# Side-chain variation in a minibinder against a *Microscilla* STAS/SEC14 protein

A phenylalanine projects from a helix of the STAS/SEC14 domain-containing protein of *Microscilla*, offering an aromatic face to any partner. The surrounding site includes hydrophobic strand residues, further helical surface and a loop with accessible backbone groups. The binder is a helical miniprotein of 79 residues.

Target sequence: METLFSDQFNDITYNKENGIHYHILKPTTAQMTEAEFKQMLLNWKQLMFSCNPQWILVDSLNFHFPISPTLQTWVVQNITMPVLAIGSVIKYFFVLPEEFISQLSISQFTDEANNVSQEGKIKYFSSKEAAEIWLKSND

Starting binder sequence: MEKTPRELAEEYLEIAREIEREARGNPRVRRLARRLAEMMERAARRGEGAARRFLSDIIFMLFLEFREFLREYRARRAQ

The predicted pose of the binder on its target:
């Protein structure tokens, strides 16, 4: 595991054995300002552009900064969509609470969206270990 | 003044309800928007901590798709 960046809010690492770039968000994000939040994500985006990533994992289980609808739009437009558009990216793994995955039937919804949109790269898991197991099983 | 997580969740709930109304001709989108609204409401009832967790960036990928659906739907109706 190689550390690319680390601070109080996030760790950005690479595991050469499985090829995953990890973005681990920390409980201290509860104390972020909006400006700090934007800078964290811009730094992460810059690192992803420089790394030619194949497998990206964002672990938000300890992410506690509340995002307004306006800020959410900014994140999608300026961070998430540009990173998904990096040509080397095969899958983007989101780790989020099990309640979201099971109760929204998120996997079924994203399969339908893939038939209509470019969101076929995104997969959801309730732990980073589950994503790692999926990748090993699916090559 | 900054809004609390519960207040922010209510903003998302109103947007989800708008998506649900506008997706009348697409029962799958309506069902997903309704489920999202139910989860937002439930999280807000559980307290500020649950509301904060629900406001993660993962939801806005789904949310953006609903808003783009609404934008395209409104444009077609205006013709």
């Amino acid at each position: 595991m190689e550390t690319l960046f680390s601070d109080q809010f996030n760790d950005i690492t690479y595991n050469k054995e499985n090829g995953i770039h990890y973005h681990i968000l920390k409980p201290t994000t509860a104390q972020m300002t909006e400006a700090e939040f934007k800078q964290m994500l811009l730094n992460w985006k810059q690192l992803m552009f420089s790394c030619n990533p194949q497998w990206i994992l964002v672990d938000s289980l300890n992410f506690h900064f509340p995002i307004s609808p306006t800020l959410q739009t900014w994140v999608v437009q300026n961070i998430t969509m540009p990173v998904l558009a990096i040509g080397s990216v095969i899958k983007y793994f989101f780790v989020l609470p099990e309640e979201f995955i099971s109760q929204l039937s998120i996997s079924q919804f994203t399969d339908e969206a893939n038939n209509v949109s470019q969101e076929g790269k995104i997969k959801y898991f309730s732990s980073k270990e589950a994503a790692e197991i999926w990748l090993k099983s699916n090559d | 003044m900054e809004k609390t997580p519960r207040e922010l969740a209510e903003e998302y709930l109103e947007i989800a309800r708008e998506i649900e109304r506008e997706a009348r001709g697409n029962p799958r989108v309506r069902r997903l928007a309704r489920r999202l609204a139910e989860m937002m409401e439930r999280a807000a009832r559980r307290g500020e901590g649950a509301a904060r967790r629900f406001l993660s960036d993962i939801i806005f990928m789904l949310f953006l798709e609903f808003r783009e659906f609404l934008r395209e739907y409104r444009a077609r109706r205006a013709q």

All structures and binding outcomes described here are computed predictions, and none has been measured. Each candidate is made from, and compared with, the incumbent, the best design so far. Mutated positions always belong to the binder.

## Threonine in place of Ile58

Ile58, in the binder's third helix, only grazes target Phe100. Threonine in its place appears inconsequential for predicted binding and is not kept. The pose shifts, and the backbone of Thr58 hydrogen-bonds to target Gln72. Binder Glu65 gains a hydrogen bond to target Tyr124 while binder Leu36 leaves target Leu104, changes that may offset one another.

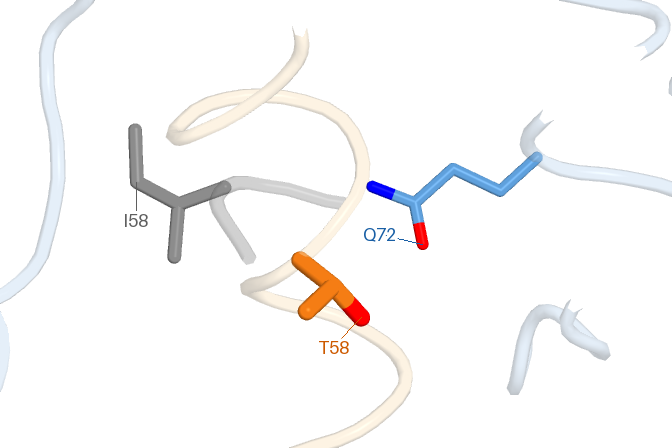
Threonine (orange) in place of Ile58 (gray), with target Gln72 (blue) and the old binder laid onto the new pose. These views use one predicted model apiece and draw its polar contacts as dashes; the text goes by what most predictions agree on, which may be fewer bonds.

## Phenylalanine in place of Tyr12

Tyr12, in the first helix, lies against target Ile67, Ser68 and Pro69, hydrogen-bonding to the backbone of Ile67 and Ser68 and to target Gln72. The phenylalanine variant's predicted engagement with the target likely fades, and the starting design stays. No reliable pose emerges, so the importance of the missing hydroxyl can only be inferred from the starting contacts.

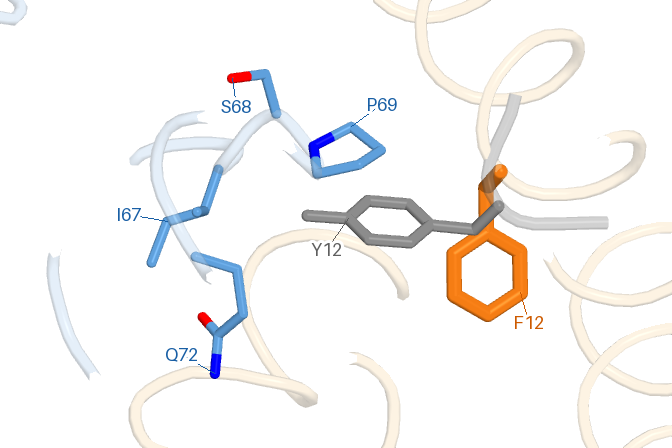
Phenylalanine in place of Tyr12, with target Ile67, Ser68, Pro69 and Gln72.

## Phenylalanine in place of Ile15, serine in place of Ile58

Ile15, in the first helix, rests on target Pro69, while Ile58 skims target Phe100. After phenylalanine and serine take their respective places, the binder is predicted to bind tighter, and this candidate becomes the incumbent.

Phe15 only brushes Pro69, and Ser58 sits against Phe100. In the shifted pose, binder Ser56 hydrogen-bonds to the backbone of target His64 and Phe65, and binder Ile59 reaches target Phe94, although binder Tyr12 gives up its bonds to the target backbone. The gain may come from this reseating and cannot be assigned to either mutation alone.

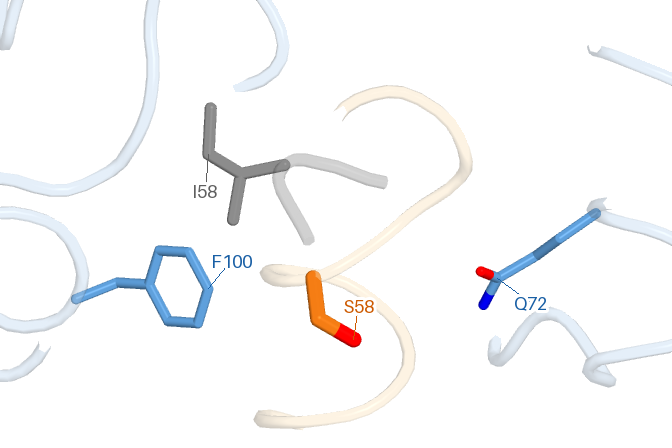
Serine in place of Ile58, with target Gln72 and Phe100 and the old binder laid onto the new pose.

## Valine in place of Ser56

Ser56, in the third helix, touches Phe63 and His64 of the target loop and bonds to the loop's backbone. Valine in its place appears detrimental to predicted binding, so serine stays. Val56 contacts the target from Phe63 to Pro66 but has no hydroxyl. Extra nonpolar contact probably compensates poorly for leaving backbone groups without their partner.

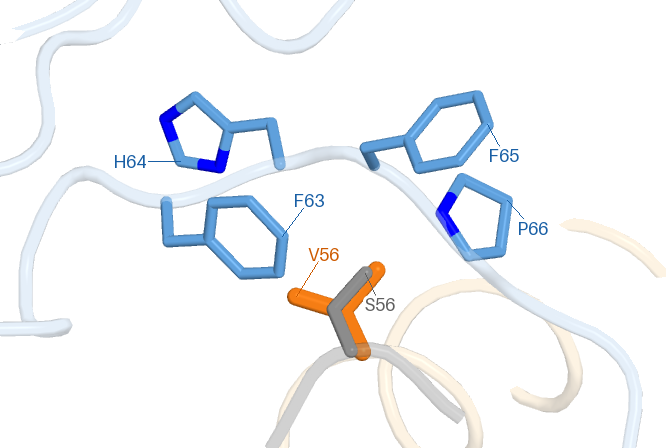
Valine in place of Ser56, with target Phe63, His64, Phe65 and Pro66.

## Asparagine in place of Arg52, glutamine in place of Phe69

Arg52, in the third helix, hydrogen-bonds to the backbone of target His64 and leans on target Pro66; Phe69, in the fourth, has no lasting target contact. With asparagine at 52 and glutamine at 69, modelled engagement likely fades, and neither is kept. The binder adopts a different pose, in which Asn52 retains Pro66 but lacks the hydrogen bond. Asparagine may be too short, though Gln69, still away from the target, could act through the binder's fold.

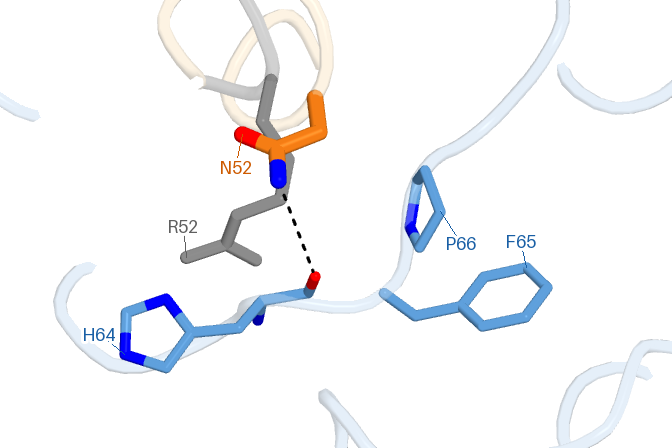
Asparagine in place of Arg52, with target His64, Phe65 and Pro66 and the old binder laid onto the new pose.

## Arginine in place of Leu64, leucine in place of Glu68

In the fourth helix, Leu64 nestles against target Val76, Thr80 and Ile122, whereas Glu68 has no stable partner on the target. After arginine enters at 64 and leucine at 68, the binder is expected to bind more loosely, and the incumbent stands. The pose shifts, Arg64 lies against target Glu119, and Leu68 stays out of contact. A charged group plausibly suits leucine's largely nonpolar patch poorly, but the mutations are not separated.

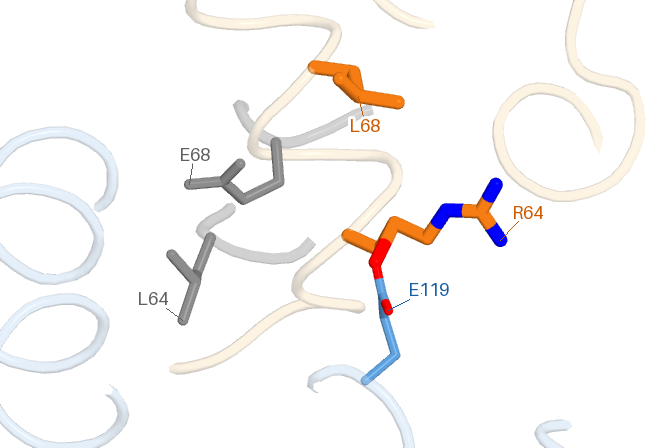
Arginine in place of Leu64 and leucine in place of Glu68, with target Glu119 and the old binder laid onto the new pose.

## Threonine in place of Phe63, alanine in place of Arg74

The binder's own Phe63, in the loop before its fourth helix, contacts target Pro69 and Gln72; Arg74, within that helix, makes no persistent contact. Threonine at 63 with alanine at 74 appears strongly beneficial to predicted binding, and both are carried forward.

Thr63 only grazes target Tyr124, and Ala74 meets target Gln77. As the pose shifts, binder Leu8 reaches target Pro66, binder Arg53 reaches target Phe100, and binder Ser58 trades Phe100 for a hydrogen bond to Gln72. Removing bulk may let the helices settle more favorably, although each mutation's share is unknown.

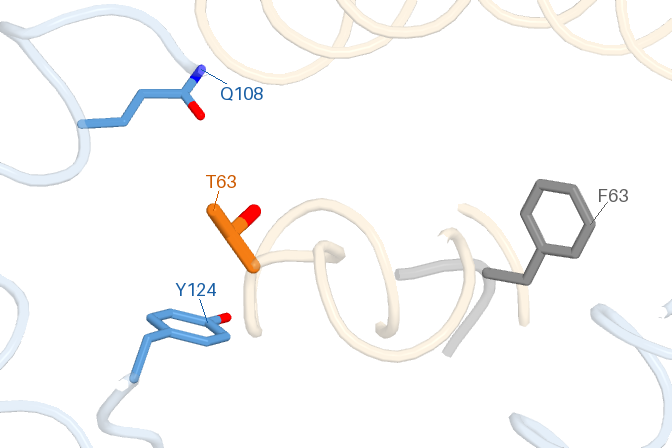
Threonine in place of binder Phe63, with target Gln108 and Tyr124 and the old binder laid onto the new pose.

## Glutamine in place of Glu2, methionine in place of Ser56

Glu2, near the amino terminus, lies outside the interface, while Ser56 still bonds to the backbone of target His64 and Phe65. With glutamine at 2 and methionine at 56, predicted engagement likely fades sharply, and the candidate is set aside. Gln2 finds no partner. Met56 lies along target His64, Phe65 and Pro66 without hydrogen bonding, and binder Arg52 loses its bond to the backbone of target Ala30. As with valine, the absent hydroxyl is a likely cause.

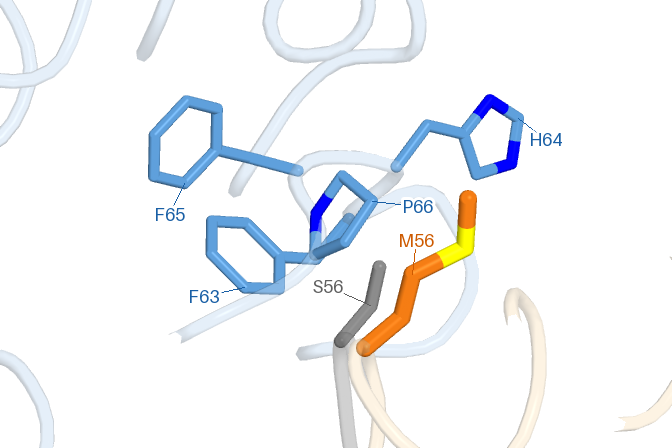
Methionine in place of Ser56, with target Phe63, His64, Phe65 and Pro66.

## Isoleucine in place of Met39, threonine in place of Arg67

Met39, in the second helix, touches target Gln103 and Leu104. Arg67, in the fourth, stretches across target Val76, Thr80, Met81 and Phe94. After isoleucine enters at 39 and threonine at 67, the binder is predicted to bind far more loosely, and both are dropped. Ile39 keeps methionine's partners, whereas Thr67 loses Thr80 and Phe94. This suggests insufficient reach at 67, without excluding a cost at 39.

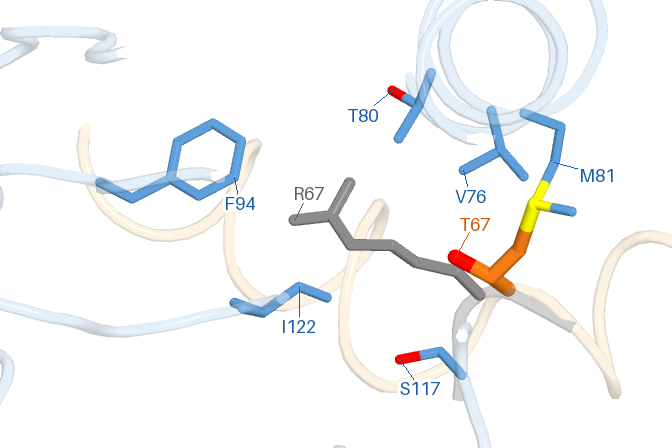
Threonine in place of Arg67, with target Val76, Thr80, Met81, Phe94, Ser117 and Ile122.

## Valine in place of Phe15 and Met39

In the incumbent, Phe15 rests on target Pro69 and Met39 on target Gln103 and Leu104. Valine at both positions appears severely detrimental to predicted binding and is not retained. Val15 loses contact, Val39 keeps the same neighbors, and the pose shifts, drawing binder Leu8 off target Pro66 and binder Arg53 off target Phe100. Either shortened side chain could be responsible.

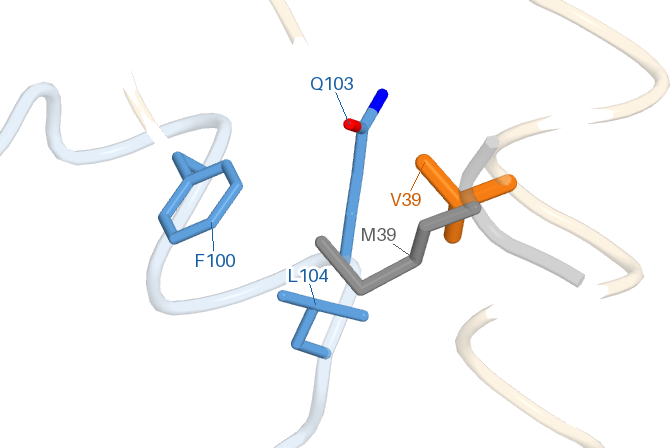
Valine in place of Met39, with target Phe100, Gln103 and Leu104.

## Lysine in place of Glu2

Glu2 has no regular partner on the target, and lysine in its place reverses the charge. The variant's modelled engagement likely remains steady, leaving the incumbent unchanged. Lys2 also stays clear of the target. This tolerance suggests that methionine at 56, more than glutamine at 2, accounts for that pair's loss.

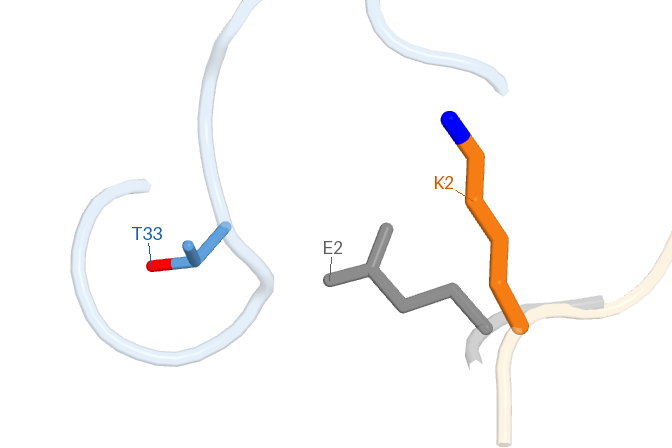
Lysine in place of Glu2, with target Thr33.

## Glutamine in place of Asp57

Asp57, in the third helix, sits against target Pro97 and Phe100. After glutamine takes its place, the binder is predicted to bind tighter, and this candidate becomes the incumbent.

Gln57 preserves those contacts and adds hydrogen bonds to the side chain of target Ser60 and the backbone of target Ser60 and Phe63. Glutamine is longer, uncharged and able to donate hydrogen bonds, which probably suits this loop. Nearby, binder Ser56 moves its bonding from the backbone of target His64 and Phe65 to that of target Phe63, and binder Met61 gains target Leu96.

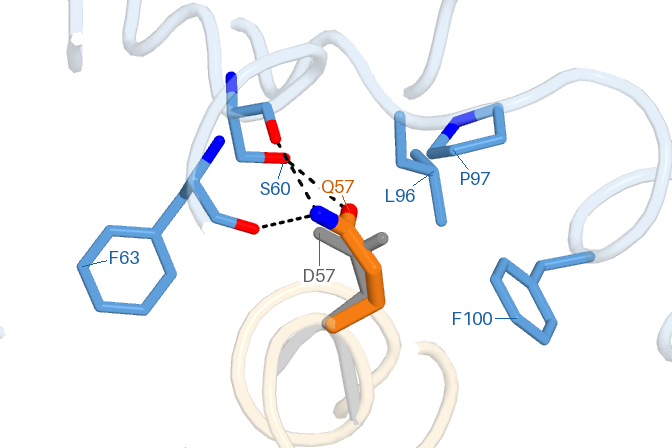
Glutamine in place of Asp57, with target Ser60, Phe63, Leu96, Pro97 and Phe100.

## Glutamate in place of Phe15

The ring of Phe15 lies on target Pro69. Glutamate in its place appears inconsequential for predicted binding, and phenylalanine stays. Glu15 also contacts Pro69, presumably through its methylene groups, so an aromatic ring seems unnecessary. Valine's loss of this contact may reflect its shorter reach.

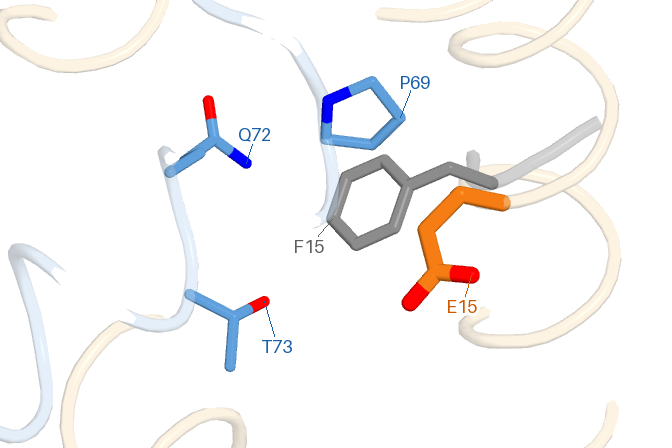
Glutamate in place of Phe15, with target Pro69, Gln72 and Thr73.

## Proline in place of Leu64, tryptophan in place of Arg67

Leu64 now touches target Met81, and Arg67 spans target Val76, Thr80, Met81 and Phe94. With proline at 64 and tryptophan at 67, predicted engagement likely remains steady, and the incumbent holds. Pro64 meets target Ile122, while Trp67 covers arginine's patch plus target Leu84 and Ile122. A large uncharged side chain thus seems acceptable at 67, though proline's tendency to disturb helices could mask a benefit.

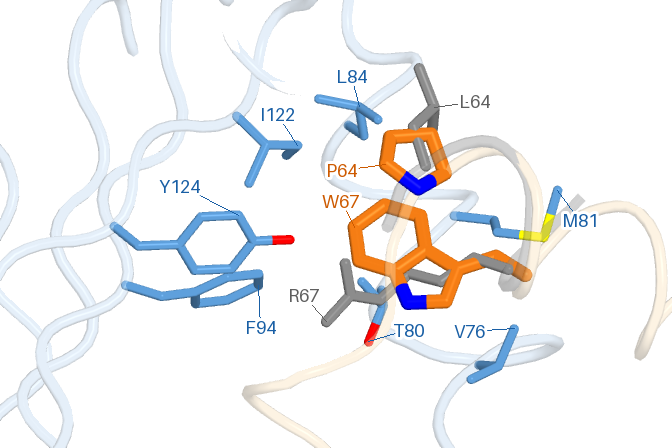
Tryptophan in place of Arg67 and proline in place of Leu64, with target Val76, Thr80, Met81, Leu84, Phe94, Ile122 and Tyr124.

## Leucine in place of Arg31, histidine in place of Arg71

Arg31, in the second helix, makes no sustained contact; Arg71, in the fourth, touches target Met81. After leucine enters at 31 and histidine at 71, the binder is expected to bind as before, and neither is adopted. Leu31 finds target Phe109 and His71 adds target Gln77, but binder Leu64 and Arg67 both leave Met81, perhaps cancelling the gains.

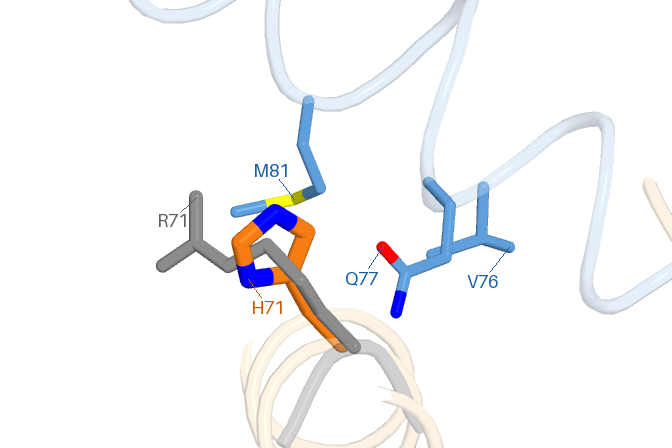
Histidine in place of Arg71, with target Val76, Gln77 and Met81.

## Threonine in place of Arg67

Arg67, lying across target Val76, Thr80, Met81 and Phe94, is here mutated alone. Threonine in its place appears severely detrimental to predicted binding, so arginine stays. Thr67 again keeps only Val76 and Met81. This mutation suffices for a large loss, and the comparison with tryptophan suggests that coverage of the patch matters more than charge.

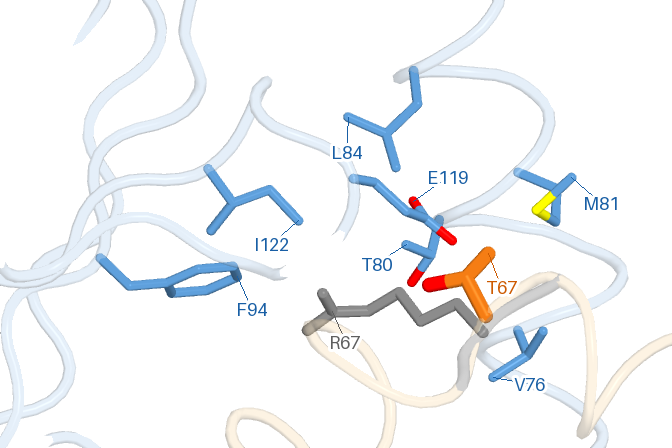
Threonine in place of Arg67, with target Val76, Thr80, Met81, Leu84, Phe94, Glu119 and Ile122.

## The best design and what the target favors

The best design carries phenylalanine in place of Ile15, glutamine in place of Asp57, serine in place of Ile58, threonine in place of Phe63 and alanine in place of Arg74. Its predicted binding is far better than the starting design's, and its interface is modelled with confidence.

Final binder sequence: MEKTPRELAEEYLEFAREIEREARGNPRVRRLARRLAEMMERAARRGEGAARRFLSQSIFMLTLEFREFLREYAARRAQ

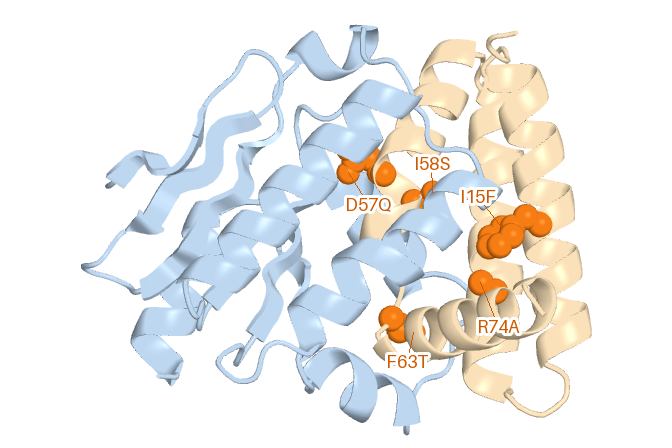
The whole final complex, with the target in pale blue, the binder in pale orange and side chains that differ from the start as orange spheres.

The predictions favor a third helix that offers hydrogen bonds to the target loop around Ser60 to His64, with arginine at binder position 52, serine at 56 and glutamine at 57. Beside these, binder Ile59, Phe60 and Met61 cover hydrophobic surface that includes target Val75, Phe94 and Leu96. Target Phe100 is surrounded by binder Met39, Arg53, Phe54, Gln57 and Met61, with Arg53 also forming a salt bridge to target Glu99.

Elsewhere on the binder, the predictions favor a side chain at 67 long enough to reach target Thr80 and Phe94, and tyrosine over phenylalanine at 12, at least in the starting pose. Small residues at 58, 63 and 74 accompany gains, though only in paired mutations, while position 2 tolerates lysine and position 15 glutamate. The changes most clearly disfavored are a nonpolar residue at 56 and a short one at 67. With less certainty, since each comes with a second mutation, the predictions also argue against asparagine at 52, arginine at 64 and β-branched residues at 39.